# Substitutions in a minibinder against a Nitrospirota DUF4261 protein

The target is a DUF4261 domain-containing protein from Nitrospirota. Its binding site spans strands, helices and loops, mixing aromatic and aliphatic surfaces with charged side chains. The binder has 63 residues, arranged as a short N-terminal strand and four helices.

Target sequence: MKIRRKAAKLPPSAPPLYIVGYRSSPPPPEELAIWFNLEYGGPLRLQADPGPSLGGSSQLRAAHGPWEAAIRLLLPAADAEAWQESLAWGHPNAGQVLLMRTSPSKAIDLVLHAARLARGLTLLTGGTAYDLRTQTYLNPSDWQDRPLTQFAACDHMTVEQSDADEAGRERFYTKGLAKFGLDELEVFRPMGLPGRPTSERLTDIAEMIIRLGQSPKVGASLTVPDIGLTLSITKHRTVPAAEGPVAFREVAW

Starting binder: GVRRWPPKGSRQDRRMAEDYDYDAYRRAADRFAAYVEENLGDFNEFADYVFDPEARRAWEARR

This is the structural model for those sequences.
């Protein structure tokens, strides 16, 4: 029997979650499906879902092979300050919440399809998507940088850099690997080095680990083939966070 | 502070290179995430309908 929400020893996976705010009415489901199928291939099927009422909102169910998702229309509360602050990013009088869940199985195609749905809702409505797992707003022109014709890890994650600690080391870390059921990555580098090369290497490492499908053990040595980078997994730690613990694997090269 | 590293040359990279207040961006994003979680309290019920065969059968038997 499957037990909801009670993963025993691993952090819960954090499936893709997109919120799309828009100015026009959402497309009829068939228009989104036609767009998706022309853009990426199908069959994507969308249908109205008479499931449990969520405050009077209508719901859609998306299916594409073994992948399933839910799309819920969420109308903003008139006085919701959080929604008003999001309008600083150019959006909107109405919104649709794209609530994407994946089965716990193979993540690459499922994460890609979730992003493809968010892209379609954004482009067809002239709106803006918010990727909750990476805390990233994506307007229509941002999606031009992400055509999603094939999987690329950089489309589904981000790298952040903190200020130097007491020992003069800067921390670089990923957000978004939890979408794949993986620990996030981190690396500590001396201050004063250019950040861009470190962030690019961390992204290349993340791409390899996503394709491996599991977090390597502490002590593992790996080589990223295309750039010849040899790295080691040096430490595992869990950091408390508001939405539950976040697990990190430290890498070194 | 905290800095983000979007792909080189992307539209987001260009915005980060300008006089960009990332801390304000993060605060707005954090508030919006909290609003979304507060208002999606029933999503787990819907997710069970979609992803858990036993919950789906029970729900469909009531309908």
């Amino acid at each position: 029997m499957k037990i909801r929400r009670k993963a025993a020893k691993l952090p819960p996976s954090a499936p893709p979650l997109y919120i799309v705010g828009y100015r026009s009415s959402p497309p009829p489901p068939e228009e989104l499906a036609i767009w998706f199928n022309l853009e990426y291939g199908g069959p994507l099927r969308l249908q109205a879902d008479p499931g449990p009422s969520l405050g009077g909102s209508s719901q859609l169910r998306a299916a594409h092979g073994p992948w399933e998702a839910a799309i819920r229309l969420l109308l903003p509360a008139a006085d919701a300050e959080a929604w008003q602050e999001s309008l600083a990013w150019g959006h909107p009088n109405a919104g649709q919440v794209l609530l994407m869940r994946t089965s716990p199985s193979k993540a690459i195609d499922l994460v890609l399809h979730a992003a493809r749905l968010a892209r379609g809702l954004t482009l067809l409505t002239g709106g803006t998507a918010y990727d909750l797992r990476t805390q990233t707003y994506l307007n229509p022109s941002d999606w031009q940088d992400r055509p999603l014709t094939q999987f690329a890890a950089c489309d589904h994650m981000t790298v952040e850099q903190s200020d130097a600690d007491e020992a003069g080391r800067e921390r670089f870390y990923t957000k978004g690997l939890a979408k794949f059921g993986l620990d996030e990555l981190e690396v500590f580098r001396p201050m004063g080095l250019p950040g861009r090369p470190t962030s690019e290497r961390l992204t290349d490492i993340a791409e390899m680990i996503i394709r491996l499908g599991q977090s390597p053990k502490v002590g593992a040595s790996l080589t990223v083939p295309d750039i010849g980078l040899t790295l080691s997994i040096t430490k595992h730690r869990t950091v408390p966070a508001a939405e539950g613990p976040v697990a990190f694997r430290e890498v070194a090269w | 502070g905290v800095r983000r590293w979007p792909p080189k040359g992307s539209r987001q990279d260009r915005r980060m290179a300008e006089d960009y207040d990332y801390d304000a961006y993060r605060r707005a994003a954090d508030r919006f995430a909290a609003y979304v979680e507060e208002n999606l309290g029933d999503f787990n019920e819907f997710a069970d309908y979609v992803f858990d065969p036993e919950a789906r059968r029970a729900w469909e038997a009531r309908r």

All structures and outcomes here are computed, and none has been checked by experiment. Each mutant is built on and compared with the running best, initially the starting binder.

## Arg31→Asp

Arg31, in the binder's second helix, lies against target Glu85 and forms a salt bridge with it. Substituting aspartate is computed to be unfavorable. Asp31 only grazes target Ser86, and the likely cost is the exchange of a charge pair for an acid near another acid.

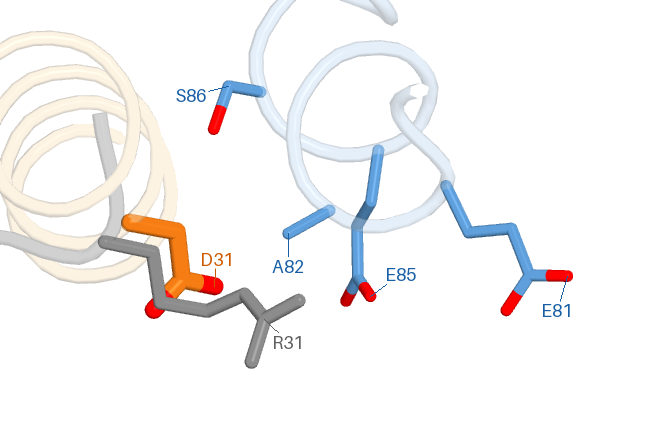
Arg31→Asp, with the old side chain gray, the new one orange, and target Glu81, Ala82, Glu85 and Ser86 blue. Each close-up shows one of several predicted models, with close polar atoms joined by dashes; some don't hold up in repeat predictions, and the text doesn't count them.

## Asp13→Glu and Glu37→Gln

Binder Asp13, in the first helix, pairs with target Arg196, while Glu37, in the second, sits against the like-charged target Glu243. The modelled interaction is essentially unchanged, and the running best stays. Glu13 keeps the salt bridge and Gln37 keeps the contact, so relieving the repulsion brings no evident net benefit.

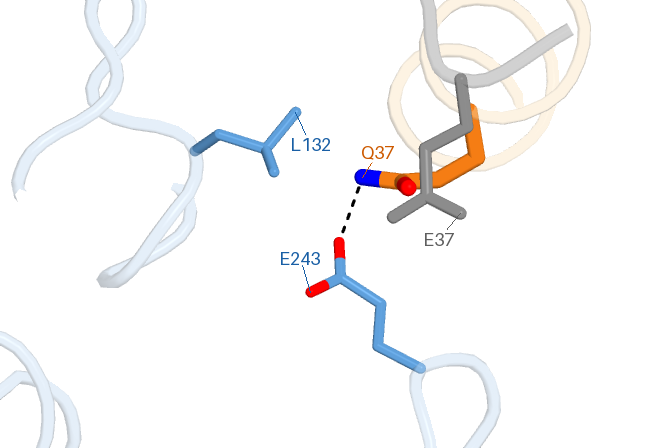
Glu37→Gln beside target Leu132 and Glu243.

## Arg11→Ala and Ala29→Ser

In the binder's first helix, Arg11 hydrogen-bonds to target Ser141 and Gln144 and pairs with Asp145. Binder Ala29, in the second helix, rests on target Tyr130. The mutant outperforms in silico and becomes the running best.

Ser29 adds hydrogen bonds to target Tyr130 and Gln135, while Ala11 still touches target Ser141 and retains a backbone bond to Asp145. A small hydroxyl reaching polar partners plausibly outweighs the lost salt bridge, although neither substitution is tested alone.

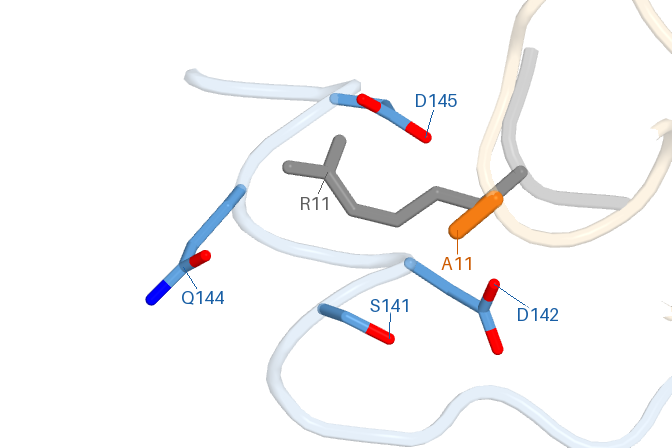
Arg11→Ala with target Ser141, Asp142, Gln144 and Asp145.

## Arg15→Asn and Ser29→Ile

Arg15, in the binder's first helix, forms a salt bridge with target Asp142, and binder Ser29 bonds to target Tyr130 and Gln135. This mutant is expected to be a far weaker binder. It cannot be placed reliably on the target, so its contacts are unknown. Losing the charge pair, crowding position 29 with a branched side chain, or both could be responsible.

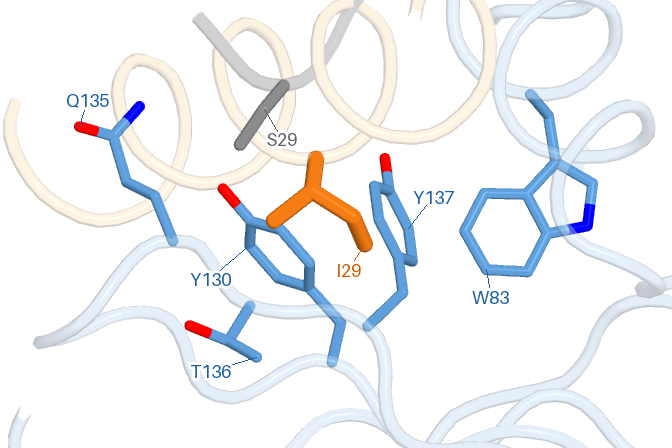
Ser29→Ile, overlaid on the earlier pose, near target Trp83, Tyr130, Gln135 and Tyr137.

## Ser29→Asn and Phe51→Arg

Binder Ser29, the partner of target Tyr130 and Gln135, now changes alongside third-helix Phe51, which covers target residues including Ala70, Met100 and Arg101. The modelled interaction gets much weaker. The binder shifts, with Asn29 meeting target Tyr137 and Arg51 meeting target Pro15. A charge probably suits the phenyl ring's site poorly, and asparagine may also be too large for position 29.

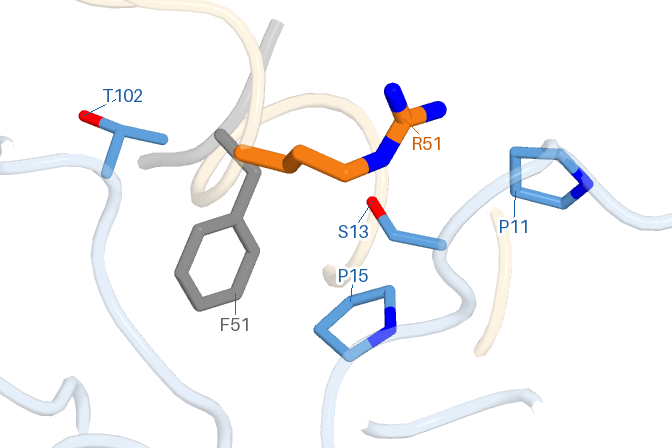
Phe51→Arg near target Pro11, Ser13, Pro15 and Thr102, with the old binder overlaid on the new pose.

## Phe46→Asn and Trp59→Ser

Phe46, in the binder's third helix, touches target Asp49, Gly51, Gln59 and Ala70, while Trp59, in its fourth, lies on target Gly51 and Pro52. Replacing both is computed to be about neutral, and neither substitution is kept. Asn46 reaches target Leu54 and Arg72, and Ser59 brushes target Pro52. In this pose, both rings appear dispensable.

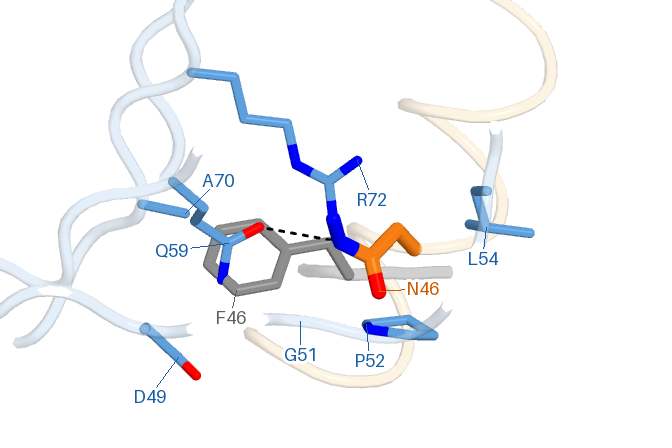
Phe46→Asn among target Asp49, Leu54, Gln59, Ala70 and Arg72.

## Leu40→Phe and Glu45→Asp

Binder Leu40, in the second helix, and Glu45, in the third, make only marginal contact with target Leu17 and Pro52, respectively. The pair of substitutions is computed to be favorable and is carried forward.

Neither new side chain has a stable target contact, but the pose changes. Binder Phe32 gains target Leu132 and binder Asp42 gains target Glu243, while some second-helix hydrogen bonds disappear. The benefit seems indirect, perhaps arising from how the helices settle together.

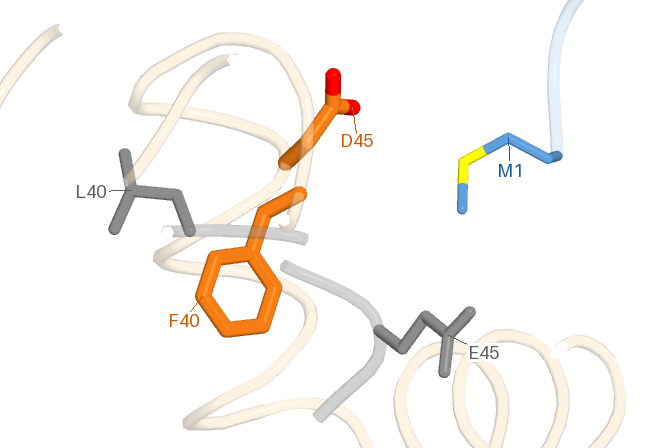
Leu40→Phe and Glu45→Asp with target Met1, the old binder overlaid on the new pose.

## Tyr25→Glu

Tyr25, in the binder's second helix, leans on target Tyr137. With glutamate here the modelled interaction gets stronger, giving a new running best. Glu25 touches target Trp89 and Tyr137 without forming a salt bridge. Elsewhere, binder Arg4 gives up hydrogen bonds, while binder Trp5 regains a backbone bond to target Val159 and contact with Phe172. Better seating of the N-terminal segment may explain the gain.

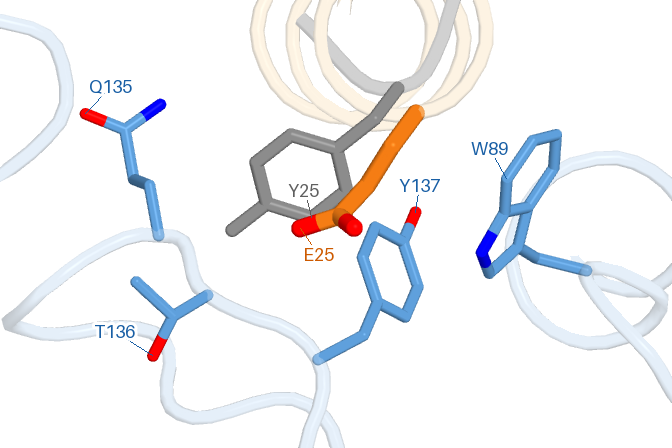
Tyr25→Glu beside target Trp89, Gln135, Thr136 and Tyr137.

## Trp5→Glu and Phe46→Ile

Trp5, just after the binder's strand, bonds to target Val159 and Gln161 and nestles among Phe172, Gly195, Arg196 and Ser199. Binder Phe46 now lies against target Trp83 and Leu132. The mutant underperforms severely in silico, and no dependable pose emerges. Glutamate is unlikely to replace the indole's broad packing surface, though the loss of the ring at position 46 may also contribute.

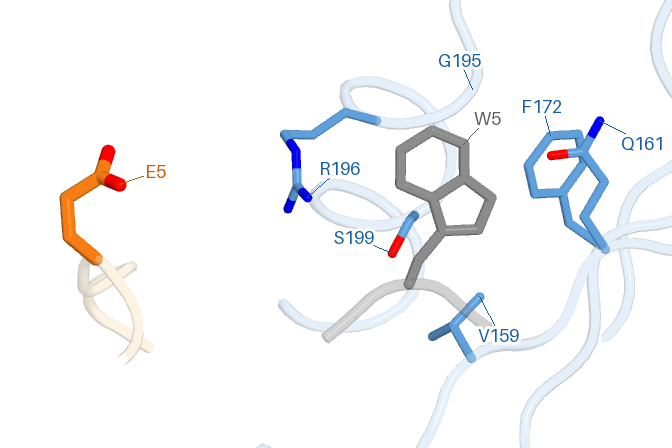
Trp5→Glu, overlaid on the earlier pose, among target Val159, Gln161, Phe172 and Arg196.

## Arg4→Leu and Arg31→Tyr

Arg4, on the binder's strand, contacts target Thr136, and binder Arg31 by now only skims target Glu85 and Ser86. Predicted binding stays about level, so the running best is retained. Leu4 rests on target Thr158, while Tyr31 scarcely reaches target Ala82 and Ser86. Neither positive charge seems essential in this background.

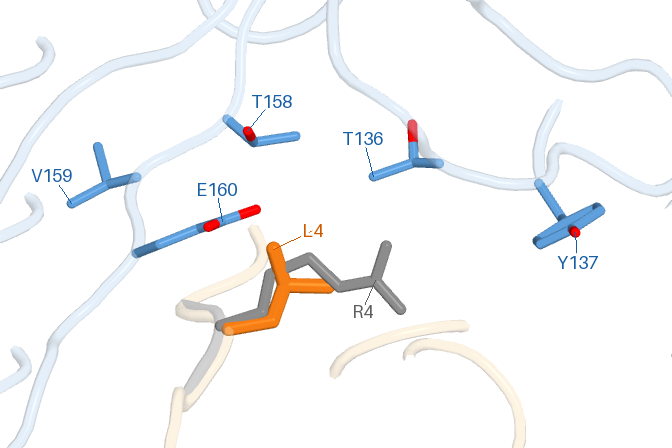
Arg4→Leu near target Thr136, Thr158 and Glu160.

## Asp42→Tyr and Phe46→Tyr

Asp42, in the loop between the binder's second and third helices, touches target Glu243 and Gly244, while binder Phe46 contacts target Trp83 and Leu132. The two tyrosines are expected to hurt greatly. In a shifted pose, Tyr42 hydrogen-bonds to target Arg72, and Tyr46 to target Asp49 and Gln59. These bonds apparently fail to repay the lost packing, which includes that of binder Trp5 against target Phe172.

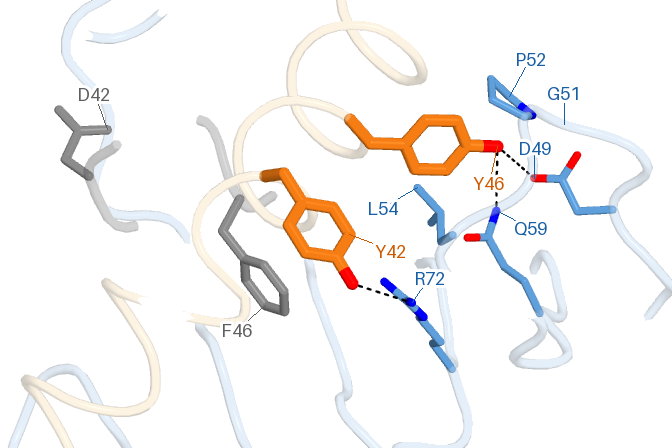
Asp42→Tyr and Phe46→Tyr near target Asp49, Leu54, Gln59 and Arg72, with the old binder overlaid on the new pose.

## Asp42→Arg

Here binder Asp42, the neighbor of target Glu243 and Gly244, changes alone. The substitution is computed to be strongly unfavorable. Although arginine might seem a natural partner for the glutamate, it finds no lasting contact. The pose moves, and binder Trp5 loses its bond to target Val159 and its packing with Phe172. Aspartate may help to shape the loop between the helices.

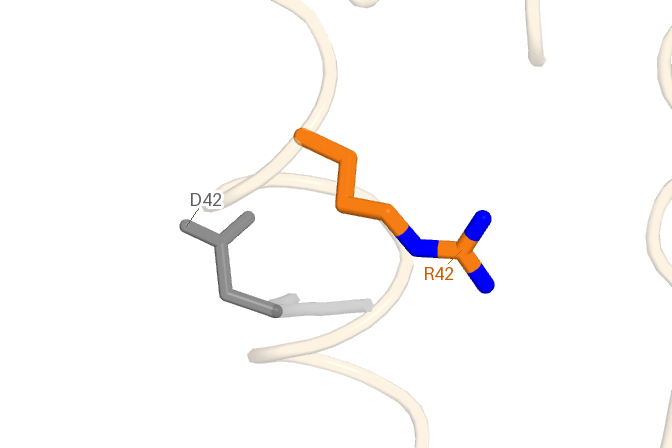
Asp42→Arg, with the old binder overlaid on the new pose and no target residue close enough to draw.

## Glu25→Tyr and Arg31→Lys

Binder Glu25 sits against target Trp89 and Tyr137, and binder Arg31 lightly touches target Glu85 and Ser86. The mutant is expected to be a weaker binder. Tyr25 keeps the same neighbors and Lys31 contacts target Ser86, but binder Trp5 again loses its bond to target Val159 and contact with Phe172. This mirrors the single substitution Tyr25→Glu, making position 25 the likelier cause.

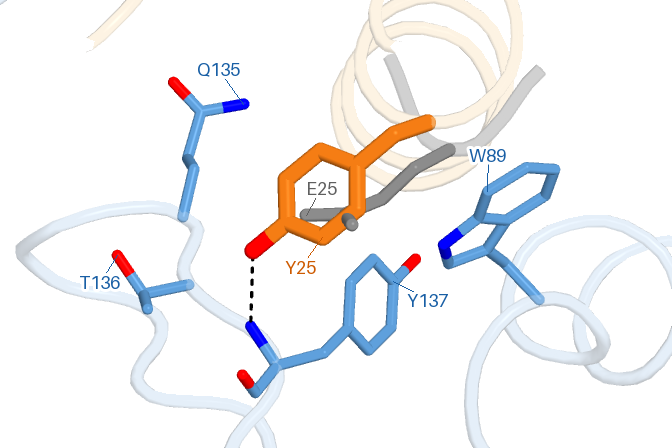
Glu25→Tyr with target Trp89, Gln135, Thr136 and Tyr137.

## Asp21→Ile

Asp21, in the loop just before the binder's second helix, makes only glancing contact with target Trp89. With isoleucine, the modelled interaction gets far weaker. Ile21 has no consistent target partner, binder Tyr20 loses its hydrogen bond and packing with target Trp89, and binder Trp5 parts from target Phe172. Aspartate often caps the start of a helix, so a structural role is plausible.

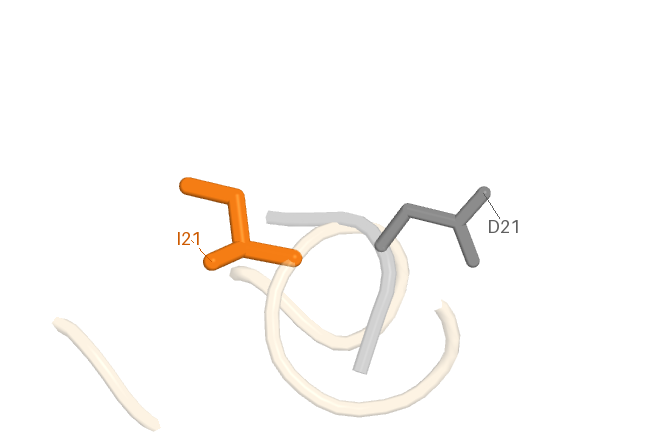
Asp21→Ile, with no target residue near enough to show.

## Phe43→Tyr and Val50→Gln

In the binder's third helix, Phe43 fits against target Leu132, Gln135, Ala242 and Glu243, sharing a backbone bond with Ala242. Binder Val50 contacts target Arg72 and Leu74. The mutant underperforms by a wide margin in silico. Tyr43 keeps only target Leu132 and Glu243, while Gln50 lies against target Leu74 and Leu99. Added polarity probably suits these leucine-lined surfaces poorly, but the two effects cannot be separated.

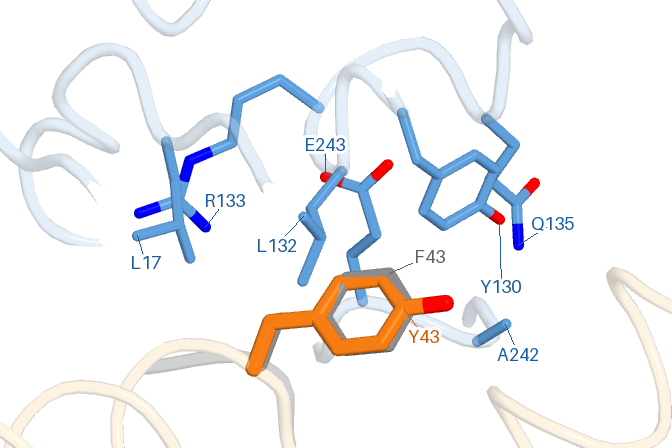
Phe43→Tyr among target Leu132, Gln135, Ala242 and Glu243.

## Phe32→Ile and Phe46→Ile

Phe32, in the binder's second helix, lodges among target Ile19, Ser86, Tyr130 and Leu132, and binder Phe46 meets target Trp83 and Leu132. The paired isoleucines are expected to hurt substantially. The binder repositions, leaving Ile32 on target Trp83, Tyr130 and Tyr137, and Ile46 hardly reaching target Leu99. Hydrophobicity alone seems insufficient, and at least one position may need the reach and flatness of a ring.

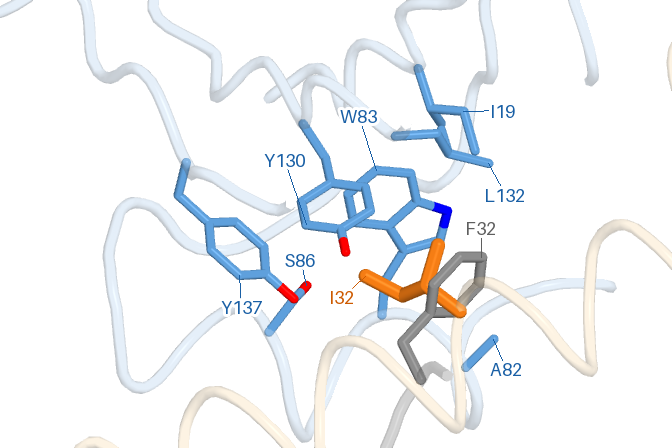
Phe32→Ile near target Ile19, Trp83, Tyr130, Leu132 and Tyr137.

## Lys8→Arg and Arg31→Lys

Lys8, in the loop before the binder's first helix, lies along target Arg196, while binder Arg31 is at the fringe of target Glu85 and Ser86. The computed effect is negligible, and the mutant is not adopted. Arg8 forms a salt bridge with target Glu200, as does Lys31 with target Glu85. Repulsion between Arg8 and target Arg196, or the lost bond from binder Tyr35 to target Asp79, may offset them.

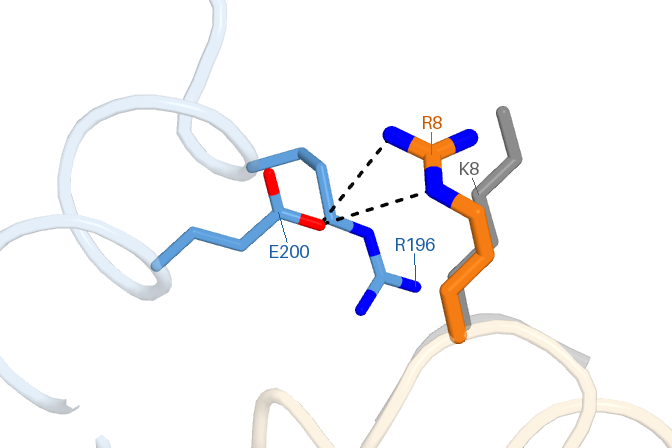
Lys8→Arg beside target Arg196 and Glu200.

## The resulting design and the target's preferences

The best design overall is the Tyr25→Glu mutant, which also carries Arg11→Ala, Ala29→Ser, Leu40→Phe and Glu45→Asp. Its interface is modelled with confidence, and it is expected to be a far stronger binder than the starting sequence.

Final binder: GVRRWPPKGSAQDRRMAEDYDYDAERRASDRFAAYVEENFGDFNDFADYVFDPEARRAWEARR

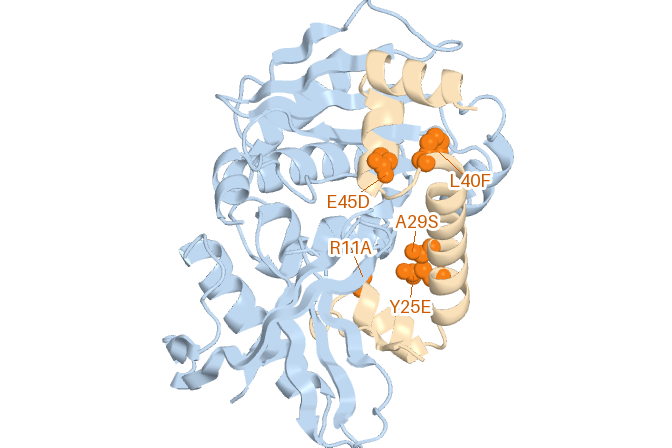
The final complex, with the target pale blue, the binder pale orange, and side chains that differ from the start as orange spheres.

The predictions favor an N-terminal segment that pairs its backbone with target Val159, Gln161 and Asp163 and seats binder Trp5 against target Phe172. They also favor phenylalanines at binder positions 32, 43 and 46, gathered around target Leu132, and another at 51, near target Ala70 and Met100. Binder position 29 appears to suit a small side chain such as serine, facing target Tyr130. These side-chain preferences rest on contacts and paired substitutions, and the one at position 46 appears only in the later pose.

Single substitutions support binder Asp21 over isoleucine, Glu25 over tyrosine and Asp42 over arginine, probably because these acids help position other residues. Binder positions 4, 8, 13 and 37 tolerate the substitutions tried, and extra salt bridges offer no assured predicted gain. The modelled results argue against aspartate at binder position 31, near target Glu85, against added bulk at position 29, and against trading the binder's central aromatic residues for charged, more polar or smaller branched side chains.